Fitting a nanobody to the helices of FliJ

The flagellar protein FliJ posed a problem of mixed chemistry. The helices at this site carried hydrophobic side chains, including Ile20, Leu21 and Met73, among polar and charged ones, including Glu24, Arg64 and Gln69. A binder had to cover the first kind without stripping water from the second and giving nothing in return. All structures and changes in binding described here came from computation, not from measurement.

The target sequence was: MNYIERIYSELVDLKGTVNILQIEMKEINSKFEDILIKIRETEFNVSQSVEMYKRLQEFLQERRLLRAQIEEMEVQYEILGGDEQLKKYEKALDFKEVKKDREFKKDKKYYRDKKYYNNFREDLKEKAIDLYHIV

The starting nanobody, numbered sequentially along its chain, was: QVQLQESGGGSVQAGGSLRLSCVASGSISNILVVDWYRQAPGKQRELVAGIAKLGSTYYGDFVKGRFTISRDNAKNTVYLQMDSLKPEDTAVYYCAALVALGELSYRKYWGHGTQVTVSS

In the starting model, the binder's CDR2 loop lay against target Ile20 and Glu24, CDR3 reached from Thr17 across to Gln69 and Gln76, and CDR1 touched both helices. Each mutant was made from the best design so far and compared with it.

Following G50D in CDR2, predicted binding to the target was greatly reduced. The binder's Gly50 had only grazed target Ile20, and the aspartate mutant could not be placed reliably on the target. A carboxylate probably had neither room nor a polar partner beside that hydrocarbon side chain. The swap was dropped.

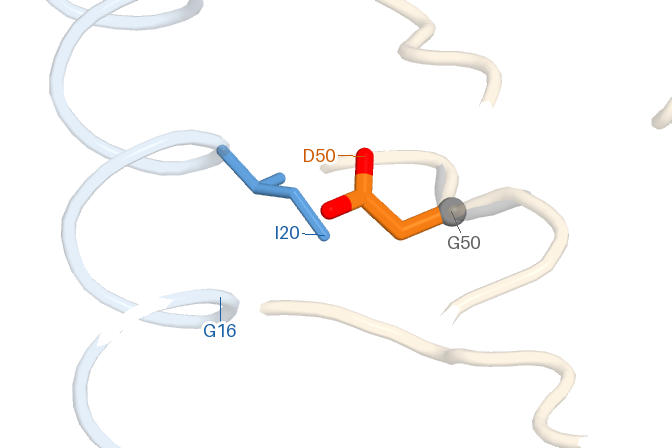
G50D laid onto the earlier pose near target Gly16 and Ile20, with the old side chain gray, the new one orange and target residues blue. Dashes in these pictures mark polar contacts in a single prediction; the text counts only contacts that most of the models share.

L104V in CDR3 seemed to leave predicted affinity intact. Leucine had rested against target Ala68, whereas the shorter valine rested against Glu72, one helical turn along. One modest contact apparently replaced another, and Leu104 was retained.

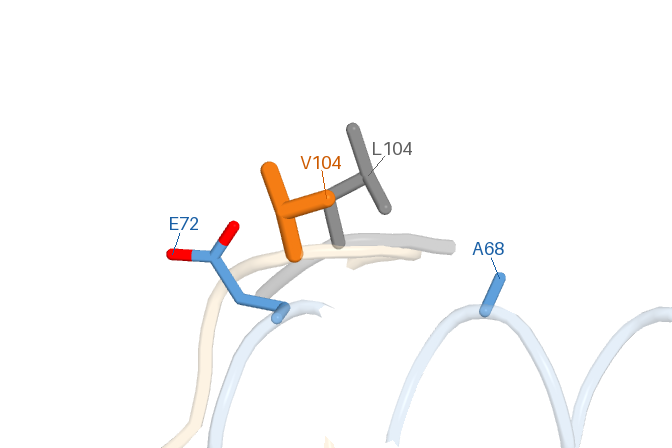
L104V with target Ala68 and Glu72.

With L54F and S56G together in CDR2, the modelled complex was likely no tighter or looser than with the best design so far. Phe54 preserved leucine's backbone hydrogen bond to target Glu24 and its packing on Glu24 and Ile28, and also reached Glu62. Gly56 gave up serine's packing on Ile23 and Glu24 and its side-chain hydrogen bond, but the backbone at binder positions 55 and 56 now bonded to Glu24. Binder Leu47 also met target Gly16. Gains and losses may have cancelled, and neither swap was kept.

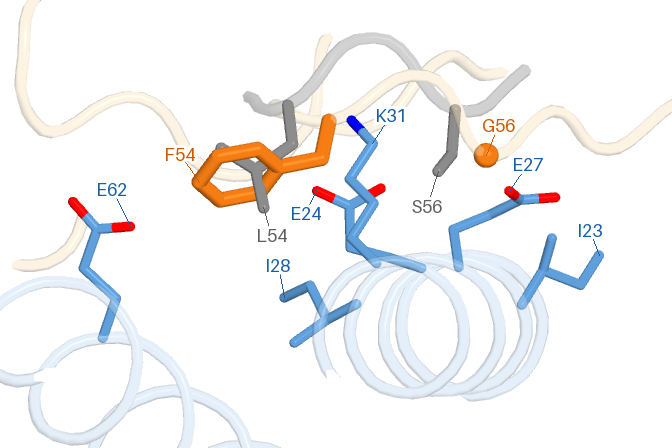
L54F and S56G with target Ile23, Glu24, Glu27, Ile28, Lys31 and Glu62.

L32I in CDR1, combined with E103G in CDR3, was expected to leave affinity for the target intact. Ile32 only brushed target Gln69, on which leucine had packed. Gly103 lost glutamate's salt bridge to Arg64, its packing on Leu65 and its backbone hydrogen bond to Gln69. Those contacts may have been worth little, as exposed salt bridges often are, although the pairing obscured each swap's effect. Both were set aside.

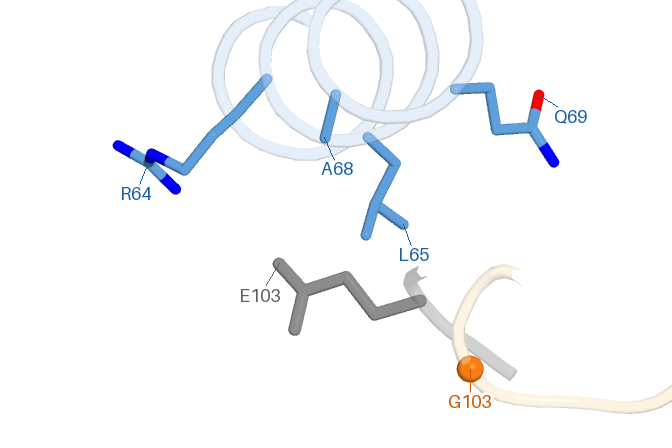
E103G with target Arg64, Leu65, Ala68 and Gln69.

Following L32F, computed binding was reduced. The packing of binder Leu32 against target Gln69 gave way to a model with no dependable binding position. A broad, rigid ring may have fitted poorly where the branched leucine had sat, and leucine stayed.

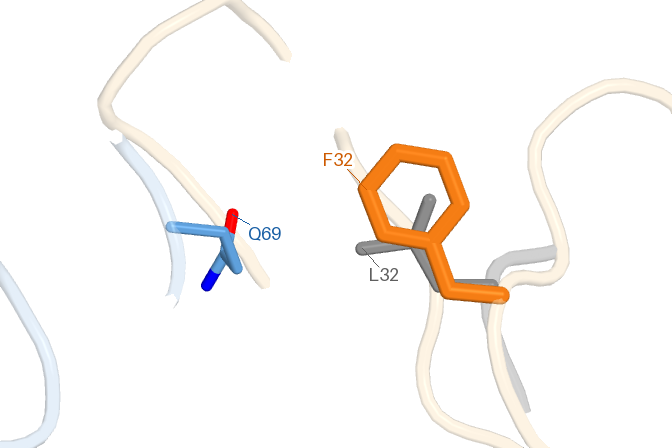
L32F beside target Gln69.

L32N together with Y58W in CDR2 seemed to diminish predicted affinity. Leu32 had lain against target Gln69 and Tyr58 against Ile20 and Ile23, but the mutant's placement was uncertain. The polar asparagine, the bulkier tryptophan or both could have been responsible. Neither was carried forward.

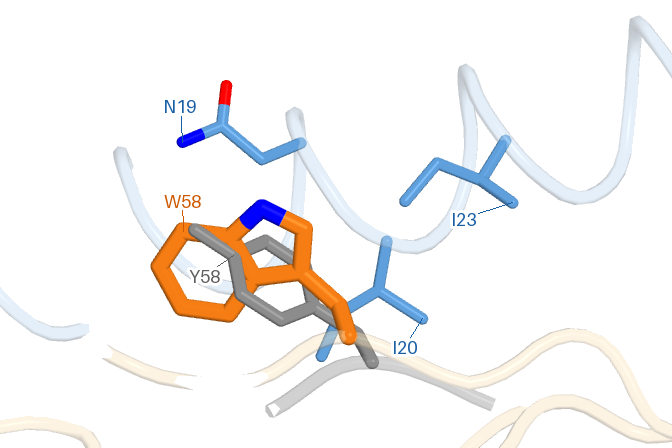
Y58W with target Asn19, Ile20 and Ile23.

The predicted complex with the binder bearing G102Y in CDR3 was likely tighter than with the best design so far. Glycine's backbone had hydrogen-bonded to target Gln69, whereas tyrosine made no lasting contact. The backbone of binder Leu104 took up a bond to Gln69, and Glu103 lost its salt bridge to Arg64. These contacts did not explain the gain, though replacing a flexible glycine might have steadied the loop. This mutant became the best design so far.

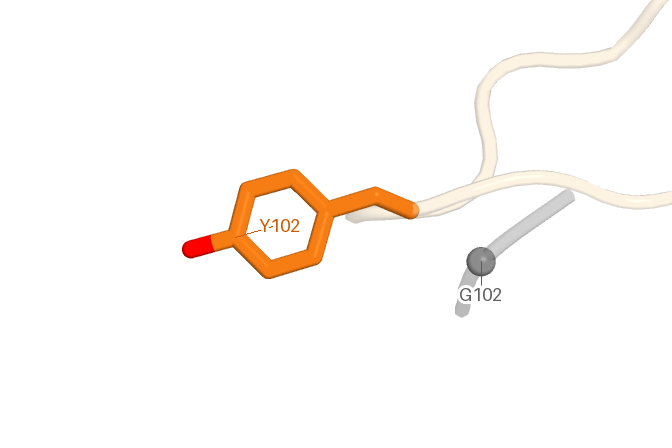
G102Y, with no target residue near enough to be drawn.

V33D in CDR1 was expected to lower affinity sharply. Valine had packed on target Ile20 and Leu21, and with aspartate no credible arrangement of the complex emerged. Burying a charge against that hydrophobic pair would cost hydration without compensation, a plausible reason for the loss. Val33 stayed.

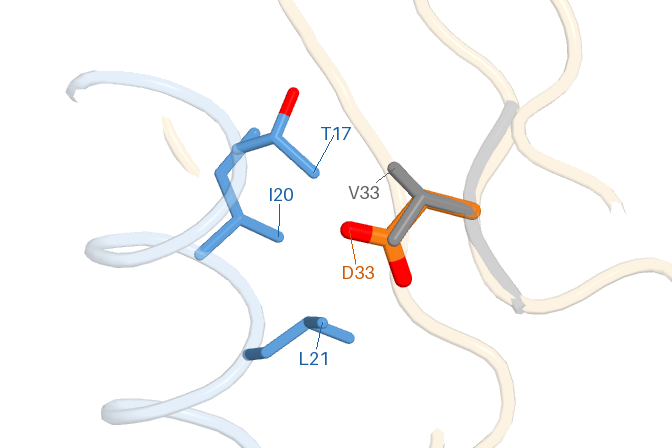
V33D laid onto the earlier pose near target Thr17, Ile20 and Leu21.

Following L54R, predicted binding was essentially unaltered. Arginine kept the backbone bond to target Glu24 and the packing on Glu24 and Ile28, presumably using its long hydrocarbon stem much as leucine used its branches. It added a salt bridge to Glu62, but with no evident benefit, and the swap was not adopted.

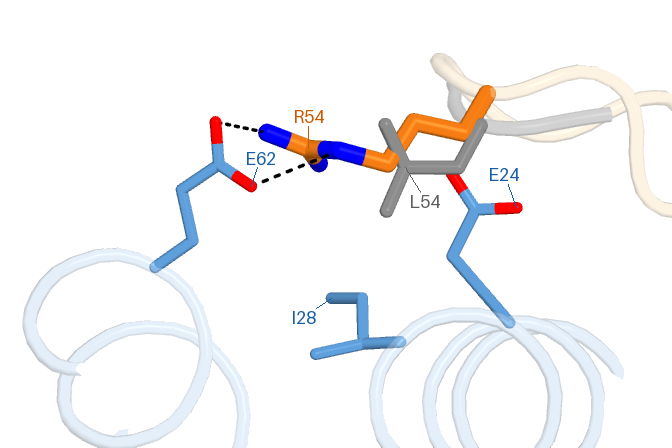
L54R with target Glu24, Ile28 and Glu62.

Y106H in CDR3 seemed to diminish computed affinity. Tyrosine had packed on target Met73 and Gln76 and hydrogen-bonded to Gln76, whereas histidine kept only Met73. The binder also shifted, and its Lys53 lost a backbone bond to Glu24. The smaller ring was probably too short to reach Gln76, and the mutant was discarded.

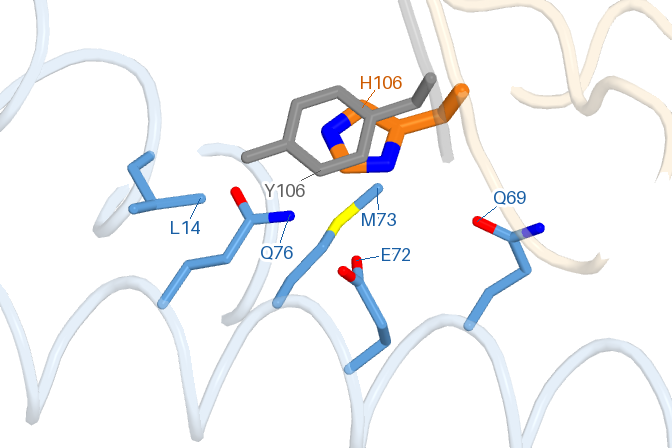
Y106H with target Leu14, Gln69, Glu72, Met73 and Gln76.

The modelled complex with the binder bearing Y58R was likely tighter than with the best design so far. Arginine packed on target Ile20, as tyrosine had, and added a hydrogen bond to the backbone of Gly16. Binder Leu32 gained contact with Leu21 and Ala52 with Ile20, while Leu98 left Met73. Arginine seemed suited to this spot because its stem could cover hydrocarbon while its tip reached a backbone exposed by glycine's lack of a side chain. Y58R joined G102Y in the best design so far.

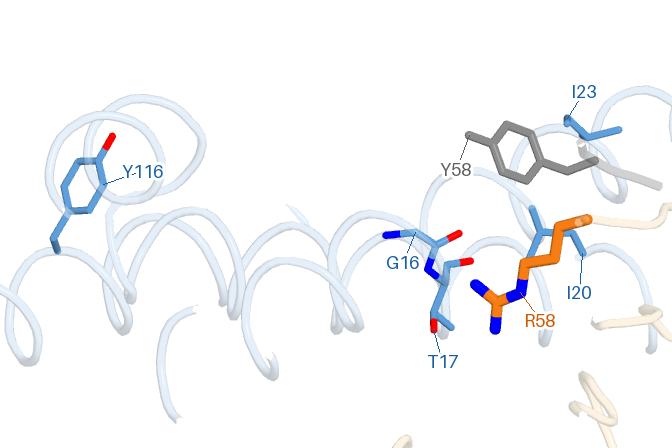
Y58R with target Gly16, Thr17, Ile20, Ile23 and Tyr116.

K108V in CDR3 was expected to lower affinity for the target. Binder Lys108 by then formed a salt bridge with target Asp13, and valine made no sustained contact. Being short and uncharged, it could presumably neither span the gap nor pair with the acid. Lysine was kept.

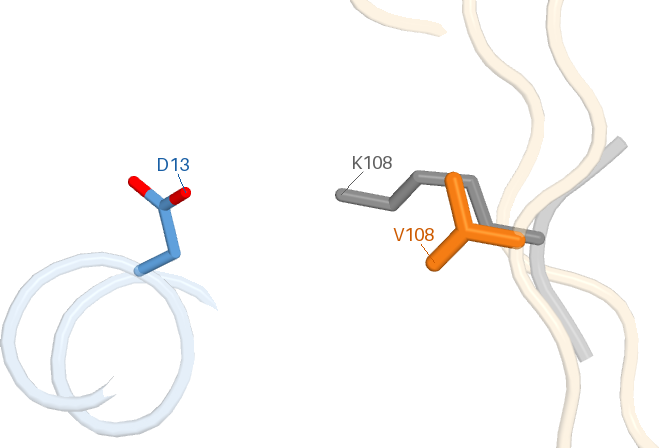
K108V near target Asp13.

Following L54E, predicted binding was greatly reduced. Leucine had lain on target Glu24 and Ile28, and the glutamate mutant had no well-defined position on the target. Since arginine had been tolerated here, as had phenylalanine alongside S56G, the likely trouble was negative charge near Glu24, Glu27 and Glu62. The swap was rejected.

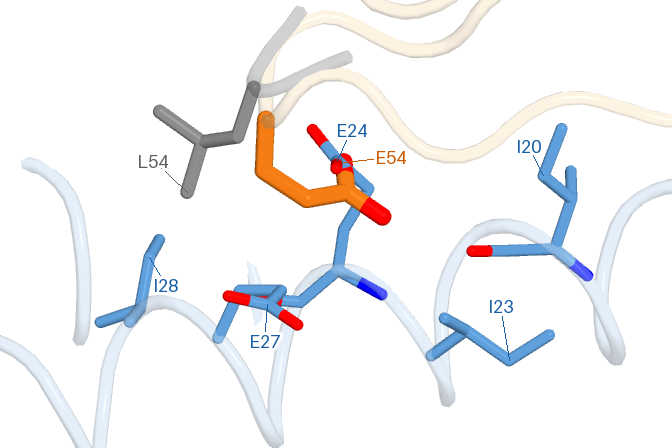
L54E laid onto the earlier pose near target Ile20, Ile23, Glu24, Glu27 and Ile28.

L32A seemed to diminish predicted affinity severely. Leucine had packed on both target Leu21 and Gln69, but alanine scarcely reached either, and binder Leu104 lost its backbone bond to Gln69. Together with the earlier swaps here, this suggested a space between the helices that suited a medium-sized aliphatic side chain. Leu32 remained.

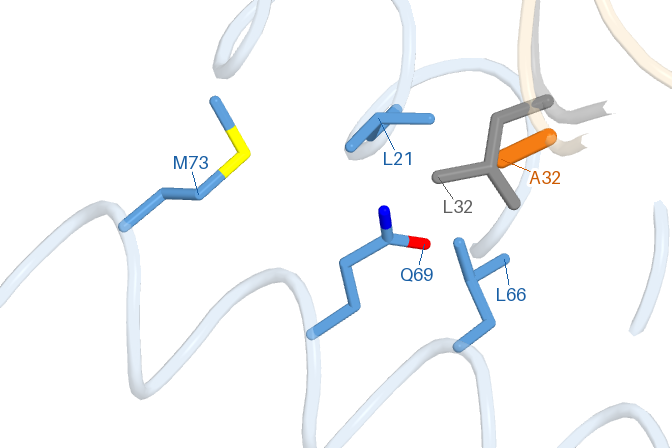
L32A with target Leu21, Leu66, Gln69 and Met73.

With T57I in CDR2, the computed complex was likely no different in strength from that of the best design so far. Threonine and isoleucine alike only skimmed target Ile20, so the added hydrocarbon apparently found little to bury. Thr57 was retained.

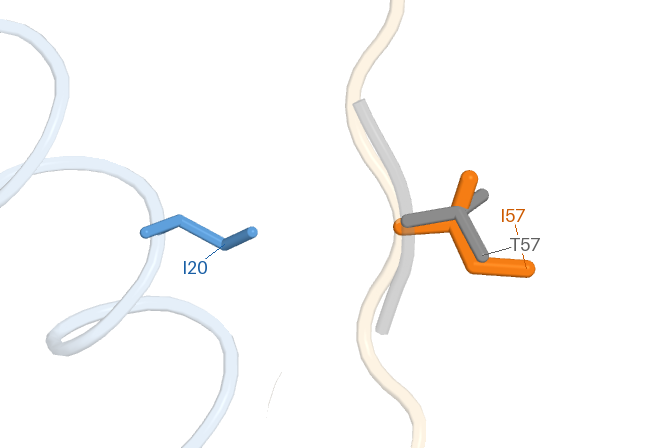
T57I near target Ile20.

Y102S and Y106R together in CDR3 were expected to raise affinity for the target. Ser102 made a backbone hydrogen bond to target Gln69, which Tyr102 had lacked. Arg106 preserved tyrosine's packing on Met73 and hydrogen bond to Gln76, and added packing on Gln69 and a salt bridge to Glu72. Binder Ala100 settled against Leu65 and Gln69, and Glu103 against Arg64, while Leu104 lost its contacts with Ala68 and Gln69. Arginine plausibly supplied the reach that histidine had lacked, but neither swap could be credited alone. Both entered the best design so far.

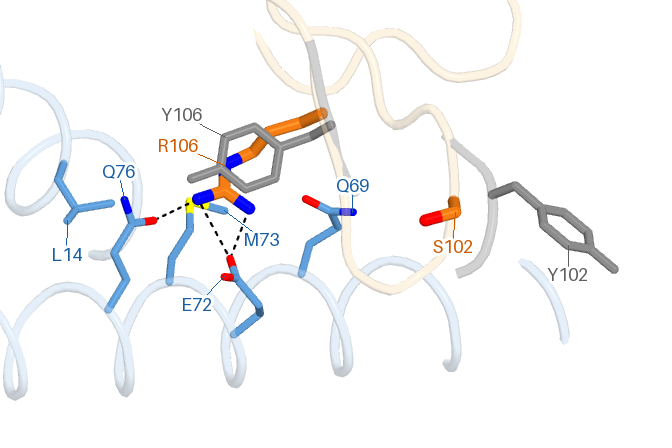
Y106R and Y102S with target Leu14, Gln69, Glu72, Met73 and Gln76.

Following S56F in CDR2 and A100L in CDR3, predicted binding was reduced. Phe56 still packed on target Ile23 and Glu24 and reached Glu27, but lost serine's hydrogen bonds to Glu24. Leu100 touched Leu65 and Gln69, as alanine had. Binder Leu32 came away from Leu21 and Gln69, and Glu103 moved from Arg64 to Leu65. Either larger side chain may have held the binder off the helices, and neither was kept.

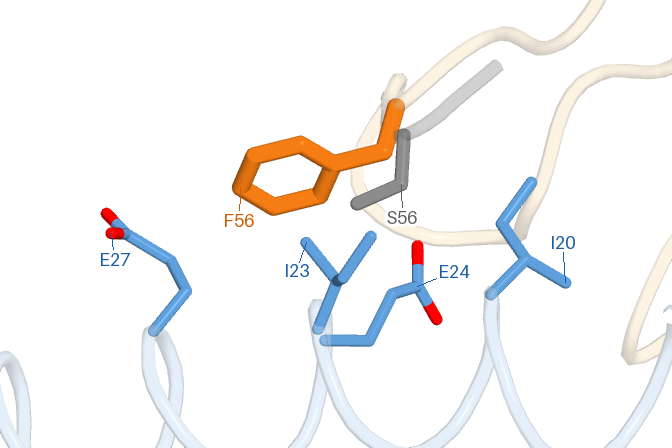
S56F with target Ile20, Ile23, Glu24 and Glu27.

The best design overall therefore differed from the start by Y58R, G102S and Y106R. It was predicted to bind much better than the starting nanobody, although its modelled interface carried only moderate confidence.

Its sequence was: QVQLQESGGGSVQAGGSLRLSCVASGSISNILVVDWYRQAPGKQRELVAGIAKLGSTRYGDFVKGRFTISRDNAKNTVYLQMDSLKPEDTAVYYCAALVALSELSRRKYWGHGTQVTVSS

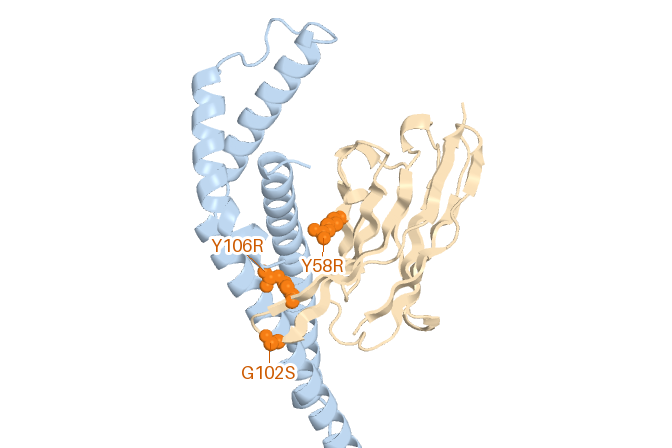
The final complex, with the target pale blue, the binder pale orange and side chains that differ from the start as orange spheres.

The predictions favored a binder that filled the hydrophobic parts of this site closely and reached outward to its polar groups. In CDR1, they favored leucine at position 32, against target Leu21 and Gln69, and valine over aspartate at 33. CDR2 held target Glu24 through backbone bonds and Ser56, with leucine or arginine acceptable at 54, while Arg58 covered Ile20 and bonded to Gly16. In CDR3, they favored backbone bonds to Gln69, Ser102 paired with an Arg106 that spanned Glu72, Met73 and Gln76, and lysine over valine at 108, although its bridge to Asp13 was not evident in the final model. They disfavored acidic side chains at binder positions 33, 50 and 54, alanine or phenylalanine at 32, histidine at 106, and added bulk at 56 and 100 together.